Substitutions in a nanobody designed against a four helix bundle protein

The target is a four helix bundle protein from a Halobacteriovoraceae bacterium.

Target sequence: MSKKFRTLDLSIEQYQAIKKLKLKGEIRSQIERAALSVCLNLQEGNAKLTQKERRRFFNIAYASQCEVQLVLKLENIADLEELANSVGGHCYRLQHRTQGH

Starting nanobody, numbered sequentially along the chain: QVQLVESGGGLVQAGDSLRLSCAASGLTLSDGVAGWFRQAPGREREFVASIMGNGGTLYGTDSVKGRFAISRDNAKNTMYLQMNSLKPEDTAVYYCAAFLYRSGKGWQDYWGQGTQVTVSS

Predicted structure:
């Protein structure tokens, strides 16, 4: 329970940090959308009753997180790497913990 | 052993099309982000396009977005780059790459050896 809330809290911290970046154009729009998608899909998955539906949303959150991490790498945003790796690891484990339940 | 193998490069005329392929083994391309990068002589490697596990795509510039299309065949564990309306400035070595979380290692990147694309005027 606390790890699921922690993952959402970390993803929100990540989103807020990303909005403060001085990125431009479409790449800014795409990373902000991806980071928001992580938050929204973690919230949605946590609210579902069945493991199948939970897994569907956690998979989307993980895919969105991968996009965030790609853009951070492309833009050389090293100071967010530790936070992004933490969110990514949590999303990865959430989608795997819901497999087969 | 992770292996990414590019193919489909060659010499073409300006305005022609090419389709690059990247076959993966030792990882599943849909488990993270797969993408294409390119490097022209004397220049730094630049991002061309990527495809996410959920099928979402990202392009490096508007010029590439309007002319190039990335796709993935999950059954073949292969991704593609369709390059249309090629220009001499597209001349480069094209690399496929995969980026994904690995348990115990965190975020990892893997690269192919590259395939040459040469566009003559």
């Amino acid at each position: 329970m606390s790890k699921k809330f922690r993952t959402l809290d970390l993803s929100i911290e990540q989103y807020q940090a990303i909005k403060k970046l001085k990125l431009k154009g479409e790449i800014r729009s795409q990373i902000e959308r991806a980071a928001l998608s992580v938050c929204l899909n973690l919230q949605e998955g946590n609210a579902k009753l069945t493991q199948k539906e939970r897994r569907r949303f956690f998979n989307i959150a993980y895919a969105s997180q991968c996009e965030v991490q790609l853009v951070l790498k492309l833009e050389n945003i090293a100071d967010l790497e530790e936070l992004a790796n933490s969110v990514g690891g949590h999303c990865y484990r959430l989608q795997h913990r819901t497999q087969g339940h | 052993q992770v292996q990414l193998v590019e193919s489909g490069g060659g010499l073409v005329q300006a305005g022609d099309s090419l389709r690059l392929s990247c076959a993966a083994s030792g990882l599943t391309l849909s488990d993270g982000v797969a993408g294409w990068f390119r490097q022209a002589p004397g220049r730094e490697r630049e991002f061309v396009a990527s495809i996410m596990g959920n099928g979402g795509t990202l392009y490096g510039t508007d010029s590439v977005k309007g002319r190039f299309a990335i796709s993935r065949d999950n059954a073949k564990n292969t991704m593609y780059l369709q390059m249309n309306s090629l220009k001499p400035e597209d001349t480069a070595v094209y690399y496929c790459a995969a980026f994904l979380y690995r348990s115990g290692k965190g975020w990892q990147d893997y690269w192919g050896q590259g395939t040459q694309v040469t566009v003559s005027s």

All structures and binding effects described here are computed predictions, not measurements.

Step 1 takes the starting nanobody as the template and puts phenylalanine in place of Met52 (CDR2) and proline in place of Phe99 (CDR3). Met52 lies against target Glu67, and Phe99 against target Leu70 and Lys73. For binding, the pair is predicted to be strongly detrimental. No reliable complex emerges, possibly because proline removes a packing ring and constrains the loop.

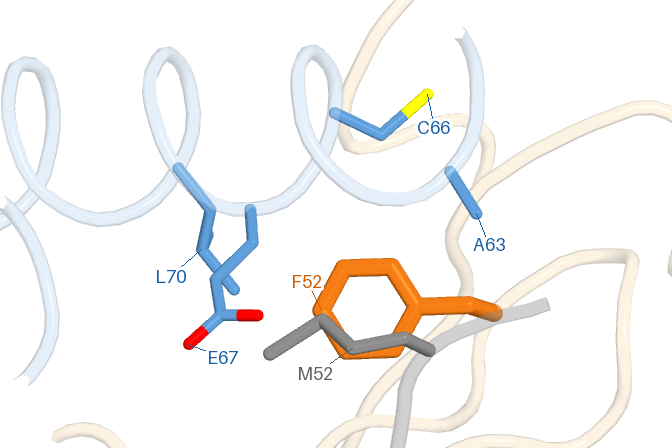
Phenylalanine in place of Met52 near target Ala63, Cys66, Glu67 and Leu70, with the old side chain gray, the new one orange and target residues blue. In every panel, a dashed line is a polar contact in that particular model; the discussion ignores those that don't recur across predictions.

Step 2 puts threonine in place of Asp31 and alanine in place of Gly32, both in CDR1, and proline in place of Tyr101 in CDR3. Asp31 and Tyr101 form backbone hydrogen bonds to target Tyr62, and Gly32 grazes target Cys66. Tyr101 also packs against target Tyr62, Gly88, Gly89 and Tyr92. The prediction flags a loss of affinity. The nanobody shifts, and none of the new residues holds a steady contact. Proline, which lacks an amide hydrogen, is a plausible cause.

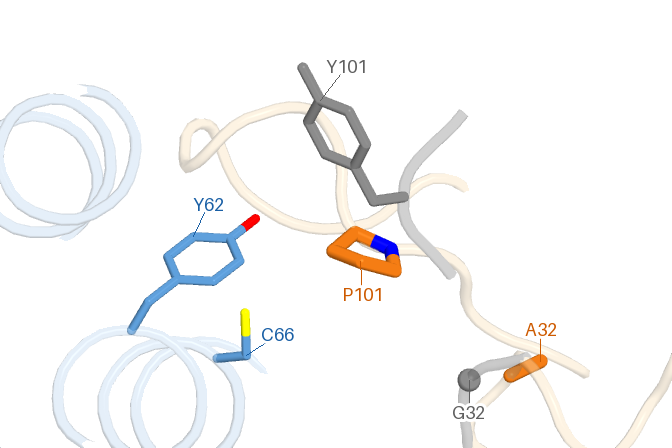
Proline in place of Tyr101 and alanine in place of Gly32 near target Tyr62 and Cys66, with the template overlaid on the variant.

Step 3 puts histidine in place of Met52, threonine in place of Leu58 and threonine in place of Tyr101. The old residues contact target Glu67, Gln30 and the Tyr62/Tyr92 patch, respectively. The expected effect is weaker binding. His52 still meets Glu67, but Thr58 hardly reaches Gln30 and Thr101 loses the target glycines, suggesting that the short side chains cover too little surface.

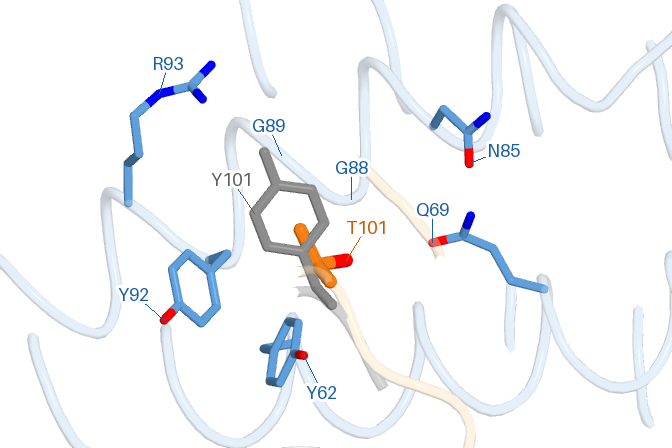
Threonine in place of Tyr101 near target Tyr62, Gly88, Gly89 and Tyr92.

Step 4 puts lysine in place of Trp107, a CDR3 residue resting on target Cys66 and Gln69. The substitution is predicted to be highly detrimental to binding. The variant finds no dependable placement, perhaps because a charged group is costly to bury there.

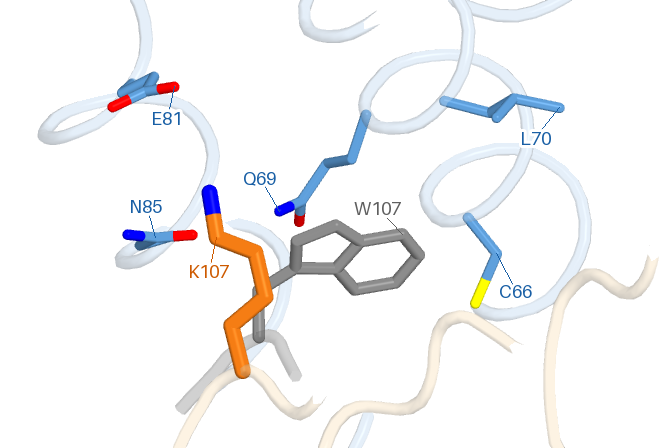
Lysine in place of Trp107 near target Cys66, Gln69 and Leu70, with the variant overlaid on the template's pose.

Step 5 puts isoleucine in place of Leu58, serine in place of Leu100 and leucine in place of Trp107. Leu58 meets target Gln30, Leu100 brushes target Tyr62, and Trp107 covers target Cys66 and Gln69. The calculation signals a large affinity loss. The binding mode is uncertain, so contacts cannot identify the cause.

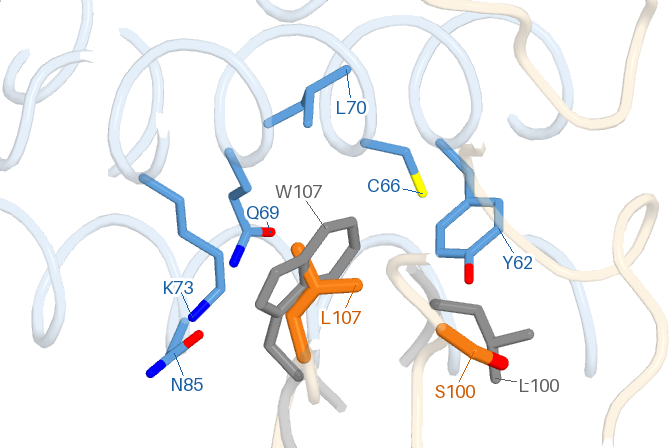
Leucine in place of Trp107 and serine in place of Leu100 near target Tyr62, Cys66 and Gln69.

Step 6 puts asparagine in place of Met52, which lies on target Glu67, and histidine in place of Tyr101, which spans target Tyr62, Gly88, Gly89 and Tyr92. Binding is expected to strengthen, and this variant becomes the template. Asn52 hydrogen bonds to Glu67 and packs against target Ala63. His101 keeps the backbone bond to Tyr62, reaches target Asn85 and hydrogen bonds to target Gln69, while binder Ser103 gains a backbone bond to Tyr92. Better polar pairing may explain the gain, though neither substitution is tested alone.

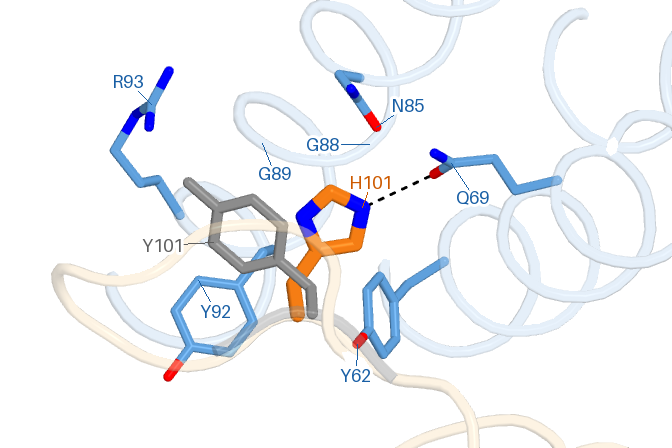
Histidine in place of Tyr101 near target Tyr62, Gln69, Asn85 and Tyr92.

Step 7 puts glutamine in place of both Gly32, which skims target Cys66, and Asn54, which sits against target Ile60 and Ala63. The pair is predicted to be very unfavorable for binding. No well-defined complex results, and the longer side chains may crowd this close approach to the helix.

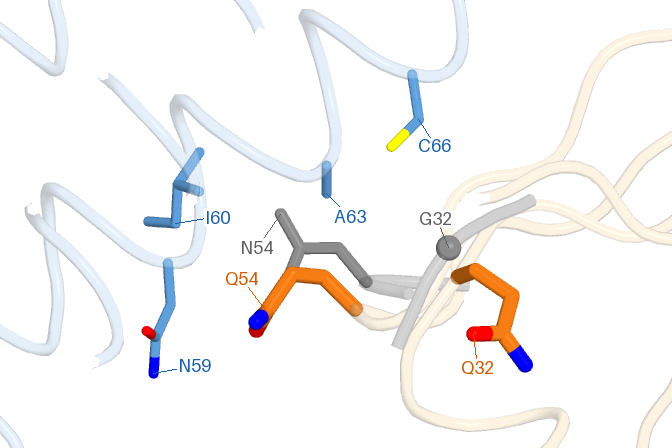
Glutamine in place of Asn54 and Gly32 near target Ile60, Ala63 and Cys66.

Step 8 puts leucine in place of both Val33, which touches target Cys66 and Leu70, and Trp107, which touches target Cys66 and Gln69. The model flags reduced affinity. Leu33 extends to target Glu67, while Leu107 leaves Cys66 and forms a backbone hydrogen bond to target Asn85. Binder Ser103 loses its hold on target Tyr92, so the repacking may unsettle CDR3.

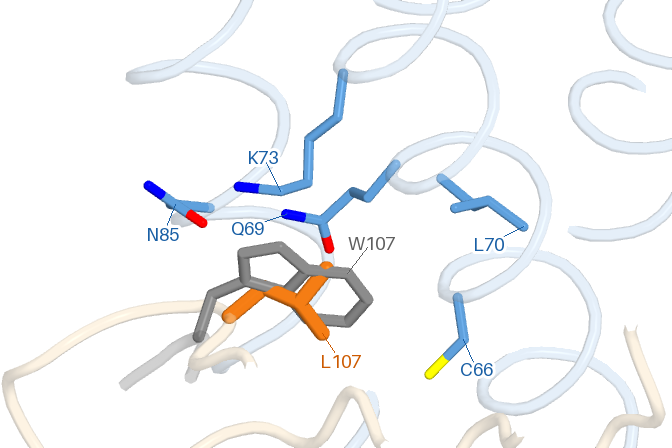
Leucine in place of Trp107 near target Cys66, Gln69 and Asn85.

Step 9 puts glutamate in place of Leu58, the CDR2 residue against target Gln30. The expected effect is much weaker binding. Glu58 hydrogen bonds to Gln30 but lies close to target Glu67, and repulsion between the carboxylates probably outweighs the new bond.

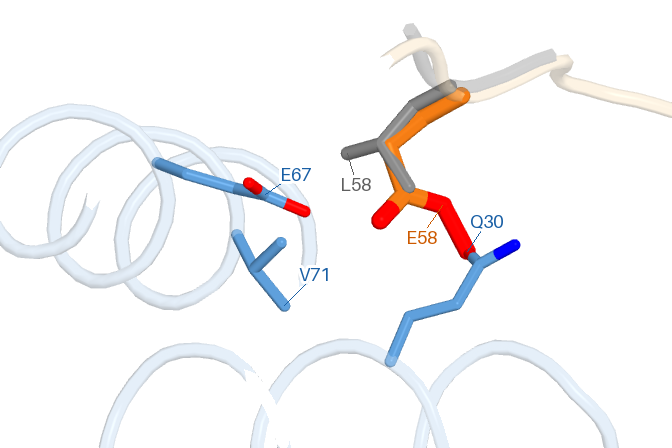
Glutamate in place of Leu58 near target Gln30, Glu67 and Val71.

Step 10 puts isoleucine in place of His101, which contacts target Tyr62, Gln69, Asn85, Gly88 and Tyr92. The substitution is predicted to be detrimental to binding. Ile101 keeps Tyr62, Gly88 and Tyr92 but loses the others, and binder Ser103 loses its bond to Tyr92. Branching next to the backbone may suit this site poorly.

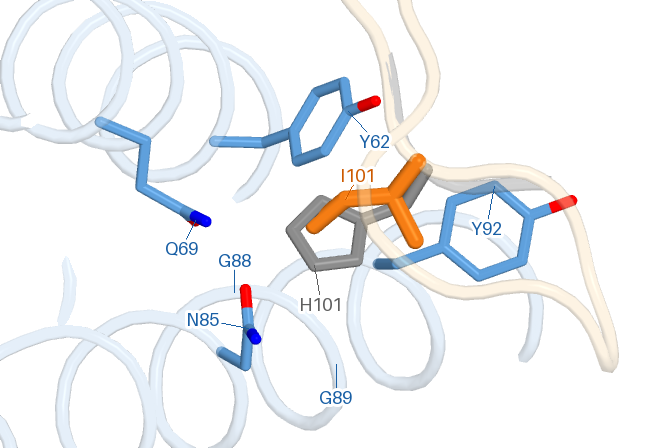
Isoleucine in place of His101 near target Tyr62, Gln69, Gly88 and Tyr92.

Step 11 puts tryptophan in place of Phe99, which lies against target Leu70 and Lys73. The prediction points to a sharp drop in affinity. Trp99 retains Leu70 but loses Lys73, suggesting that the larger ring cannot settle into the same space.

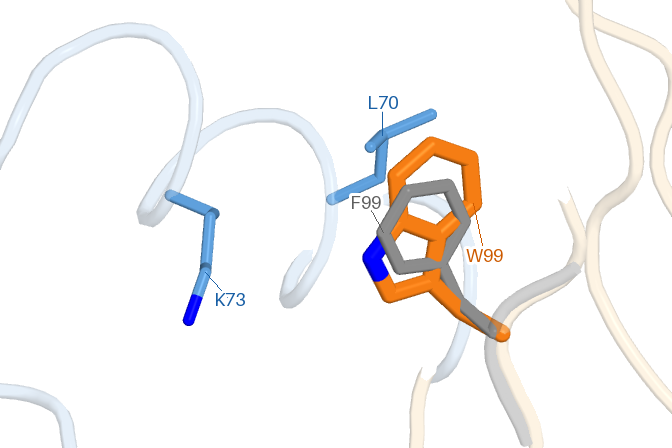
Tryptophan in place of Phe99 near target Leu70 and Lys73.

Step 12 puts aspartate in place of Ser50, a CDR2 residue just reaching target Leu70, and leucine in place of Phe99, the partner of target Leu70 and Lys73. Binding is expected to weaken greatly. The complex is poorly defined, and either a charge beside Leu70 or the missing ring could be responsible.

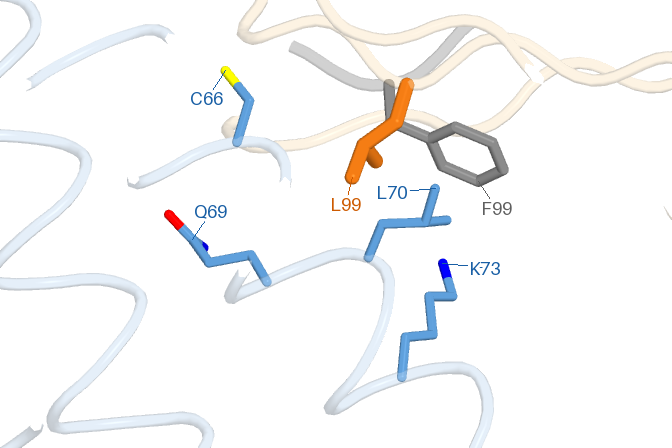
Leucine in place of Phe99 near target Leu70 and Lys73.

Step 13 puts threonine in place of Asp31, alanine in place of Val33 and phenylalanine in place of His101. Asp31 and His101 bond to target Tyr62 through the backbone, His101 also bonds to target Gln69, and Val33 meets target Cys66 and Leu70. The combination is predicted to be unfavorable for binding. The bonds to Tyr62 survive and Phe101 packs broadly, but the Gln69 bond disappears and Ala33 falls short of Leu70. Either loss may contribute.

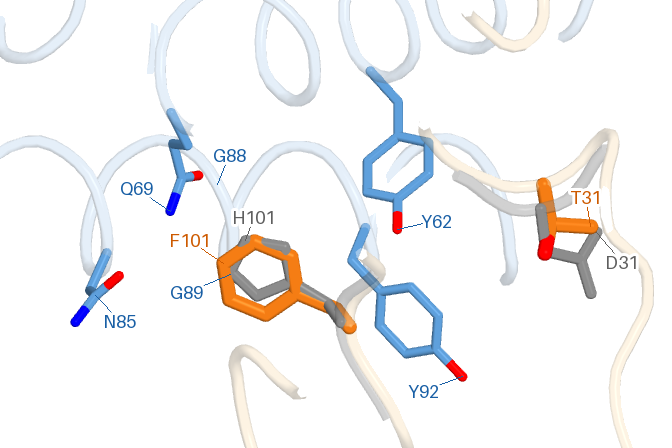
Phenylalanine in place of His101 and threonine in place of Asp31 near target Tyr62, Gln69 and Tyr92.

Step 14 puts methionine in place of His101, which packs in the target's Tyr62/Tyr92 patch and hydrogen bonds to target Gln69. The model flags an affinity gain, and this variant becomes the template. Met101 keeps the backbone bond to Tyr62 and packs against Tyr62, Gly88 and Tyr92, while the Gln69 bond and the Ser103 bond to Tyr92 are lost. Isoleucine has the same partners, so contacts alone do not explain the gain. A flexible, unbranched chain may simply fit better.

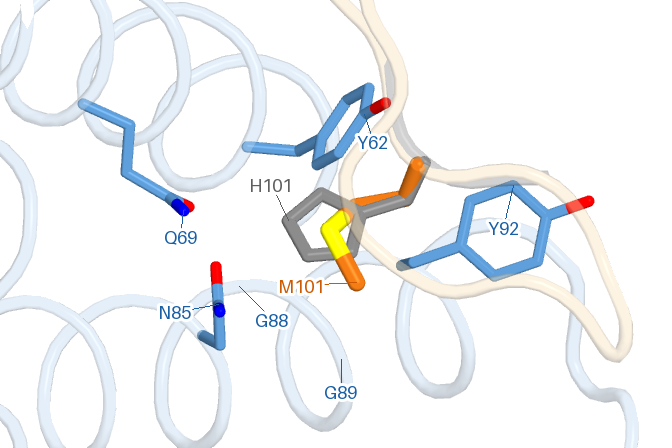
Methionine in place of His101 near target Tyr62, Gly88 and Tyr92.

Step 15 puts serine in place of Ala34, methionine in place of Leu58 and histidine in place of Tyr59. Of the old residues, only Leu58 has a steady target contact, with Gln30. The expected effect is stronger binding, and this variant becomes the template. Met58 spans target Gln30, Glu67 and Val71, His59 forms a backbone hydrogen bond to Gln30, and Ser34 makes no lasting contact. Binder Asn52 also packs against Glu67. A closer fit of CDR2 probably helps, although the contributions cannot be separated.

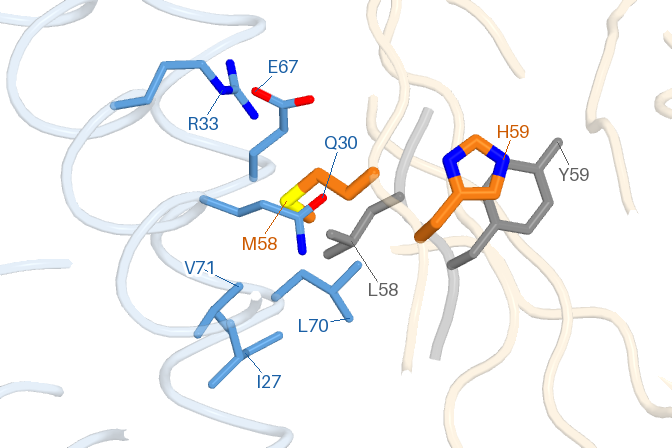
Methionine in place of Leu58 and histidine in place of Tyr59 near target Gln30, Glu67 and Val71.

Step 16 puts asparagine in place of Thr57, tyrosine in place of Phe99 and valine in place of Met101. Thr57 lightly touches target Gln30, Arg33 and Glu67, Phe99 meets target Leu70 and Lys73, and Met101 occupies the Tyr62/Tyr92 patch. The set is predicted to be severely detrimental to binding. No reliable arrangement is found, with the added hydroxyl at 99 and the branching at 101 both plausible causes.

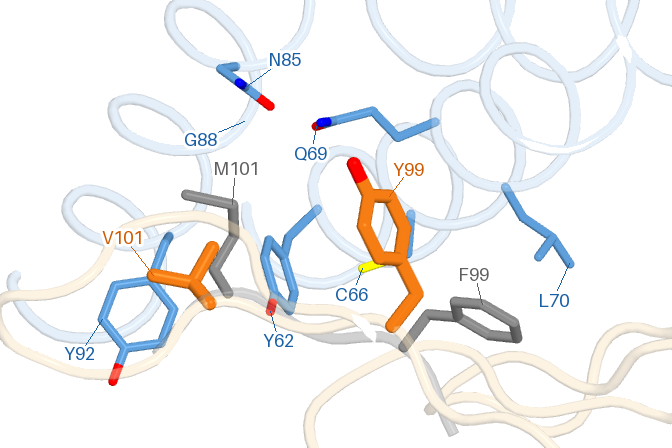
Valine in place of Met101 and tyrosine in place of Phe99 near target Tyr62, Leu70 and Tyr92.

Step 17 puts only leucine in place of Trp107, which rests on target Cys66 and Gln69. The prediction indicates little change in affinity, and the template is retained. Leu107 packs against Gln69 and target Leu70, and binder Met101 reaches Gln69. This packing may offset the loss of Met101's bond to target Tyr62 and of the salt bridge from binder Asp109 to target Lys73. The losses in steps 5 and 8 may therefore reflect the accompanying substitutions or the different templates.

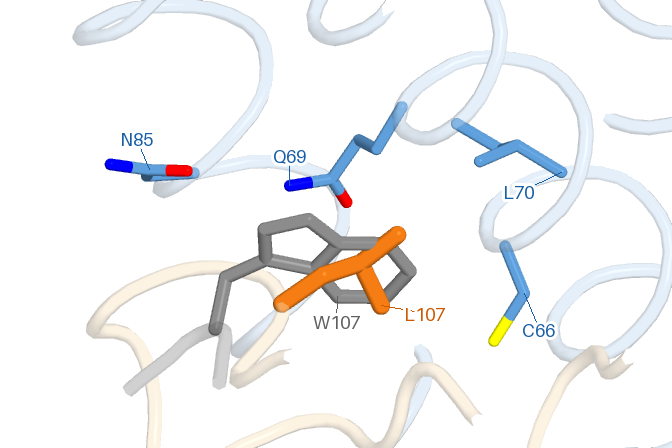
Leucine in place of Trp107 near target Cys66, Gln69 and Leu70.

Step 18 puts methionine in place of Asn52, leucine in place of Met58 and glutamate in place of Asp109. Asn52 meets target Ala63 and bonds to target Glu67, Met58 spans target Gln30, Glu67 and Val71, and Asp109 pairs with target Lys73. Binding is expected to become far weaker. Glu109 preserves the salt bridge, but Met52 only packs against Glu67 and Leu58 reaches only Gln30. The two CDR2 reversions are thus the likelier cause.

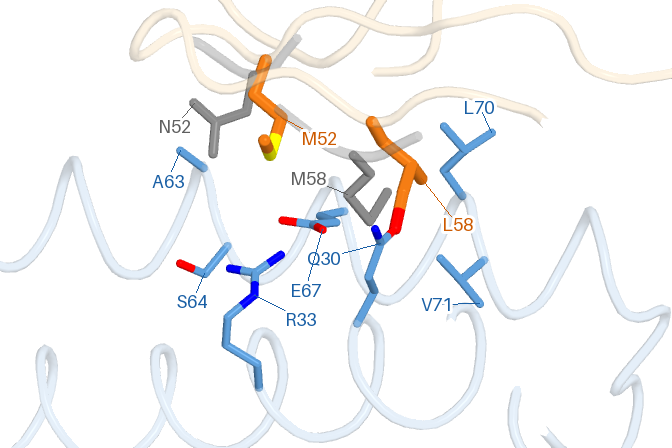
Leucine in place of Met58 and methionine in place of Asn52 near target Gln30, Ala63, Glu67 and Val71.

Step 19 puts asparagine in place of Thr57 and glycine in place of both Leu100 and Ser103. Thr57 skims target Gln30, Arg33 and Glu67, while the other two graze target Tyr62 and Tyr92, respectively. The combination is predicted to be about neutral for binding, and the template is retained. The new residues remain peripheral, which probably explains the tolerance, and binder Trp107 picks up target Leu70.

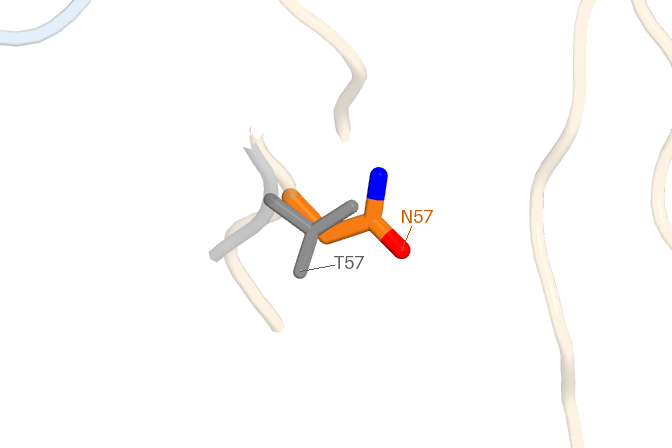
Asparagine in place of Thr57, with no target residue close enough to be drawn.

The best design overall is that of step 15, which carries Ser34, Asn52, Met58, His59 and Met101. It has a confidently modelled interface and is predicted to bind far better than the starting nanobody.

Final sequence: QVQLVESGGGLVQAGDSLRLSCAASGLTLSDGVSGWFRQAPGREREFVASINGNGGTMHGTDSVKGRFAISRDNAKNTMYLQMNSLKPEDTAVYYCAAFLMRSGKGWQDYWGQGTQVTVSS

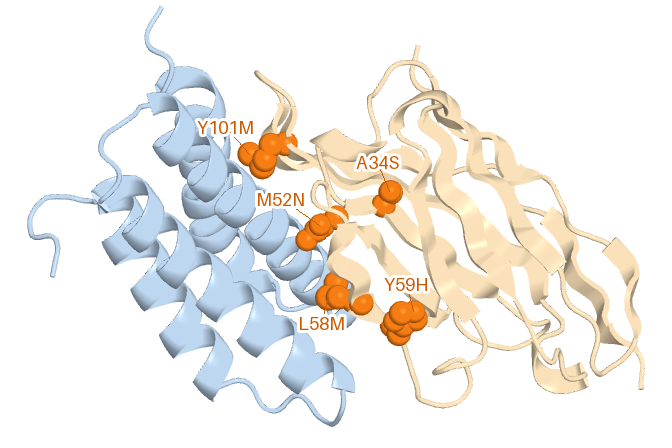
The final complex, with the target pale blue, the binder pale orange and side chains that differ from the start as orange spheres.

Against this target, the predictions favor nonpolar packing along the helix bearing Cys66, Leu70 and Leu74, supplied by binder Val33, Phe37, Phe47, Phe99 and Trp107. Phenylalanine is preferred at 99, where every variant carrying a replacement fares far worse, though only tryptophan is tested alone. Position 107 accepts tryptophan or, in the final template, leucine. At 101, flexible methionine suits target Tyr62, Gly88 and Tyr92 better than histidine or isoleucine.

Around target Gln30 and Glu67, the favored combination is a small hydrogen bond donor at binder position 52 and a long, uncharged side chain at 58. Backbone hydrogen bonds from binder positions 31 and 101 to Tyr62, and from 59 to Gln30, complete the interface, along with salt bridges from binder Lys65 to target Glu26 and binder Asp109 to target Lys73. The predictions argue against an acid at 58, lysine at 107 and branching next to the backbone at 101 and, less certainly, against proline at 99 or 101, a charge at 50 and added bulk at 32 or 54.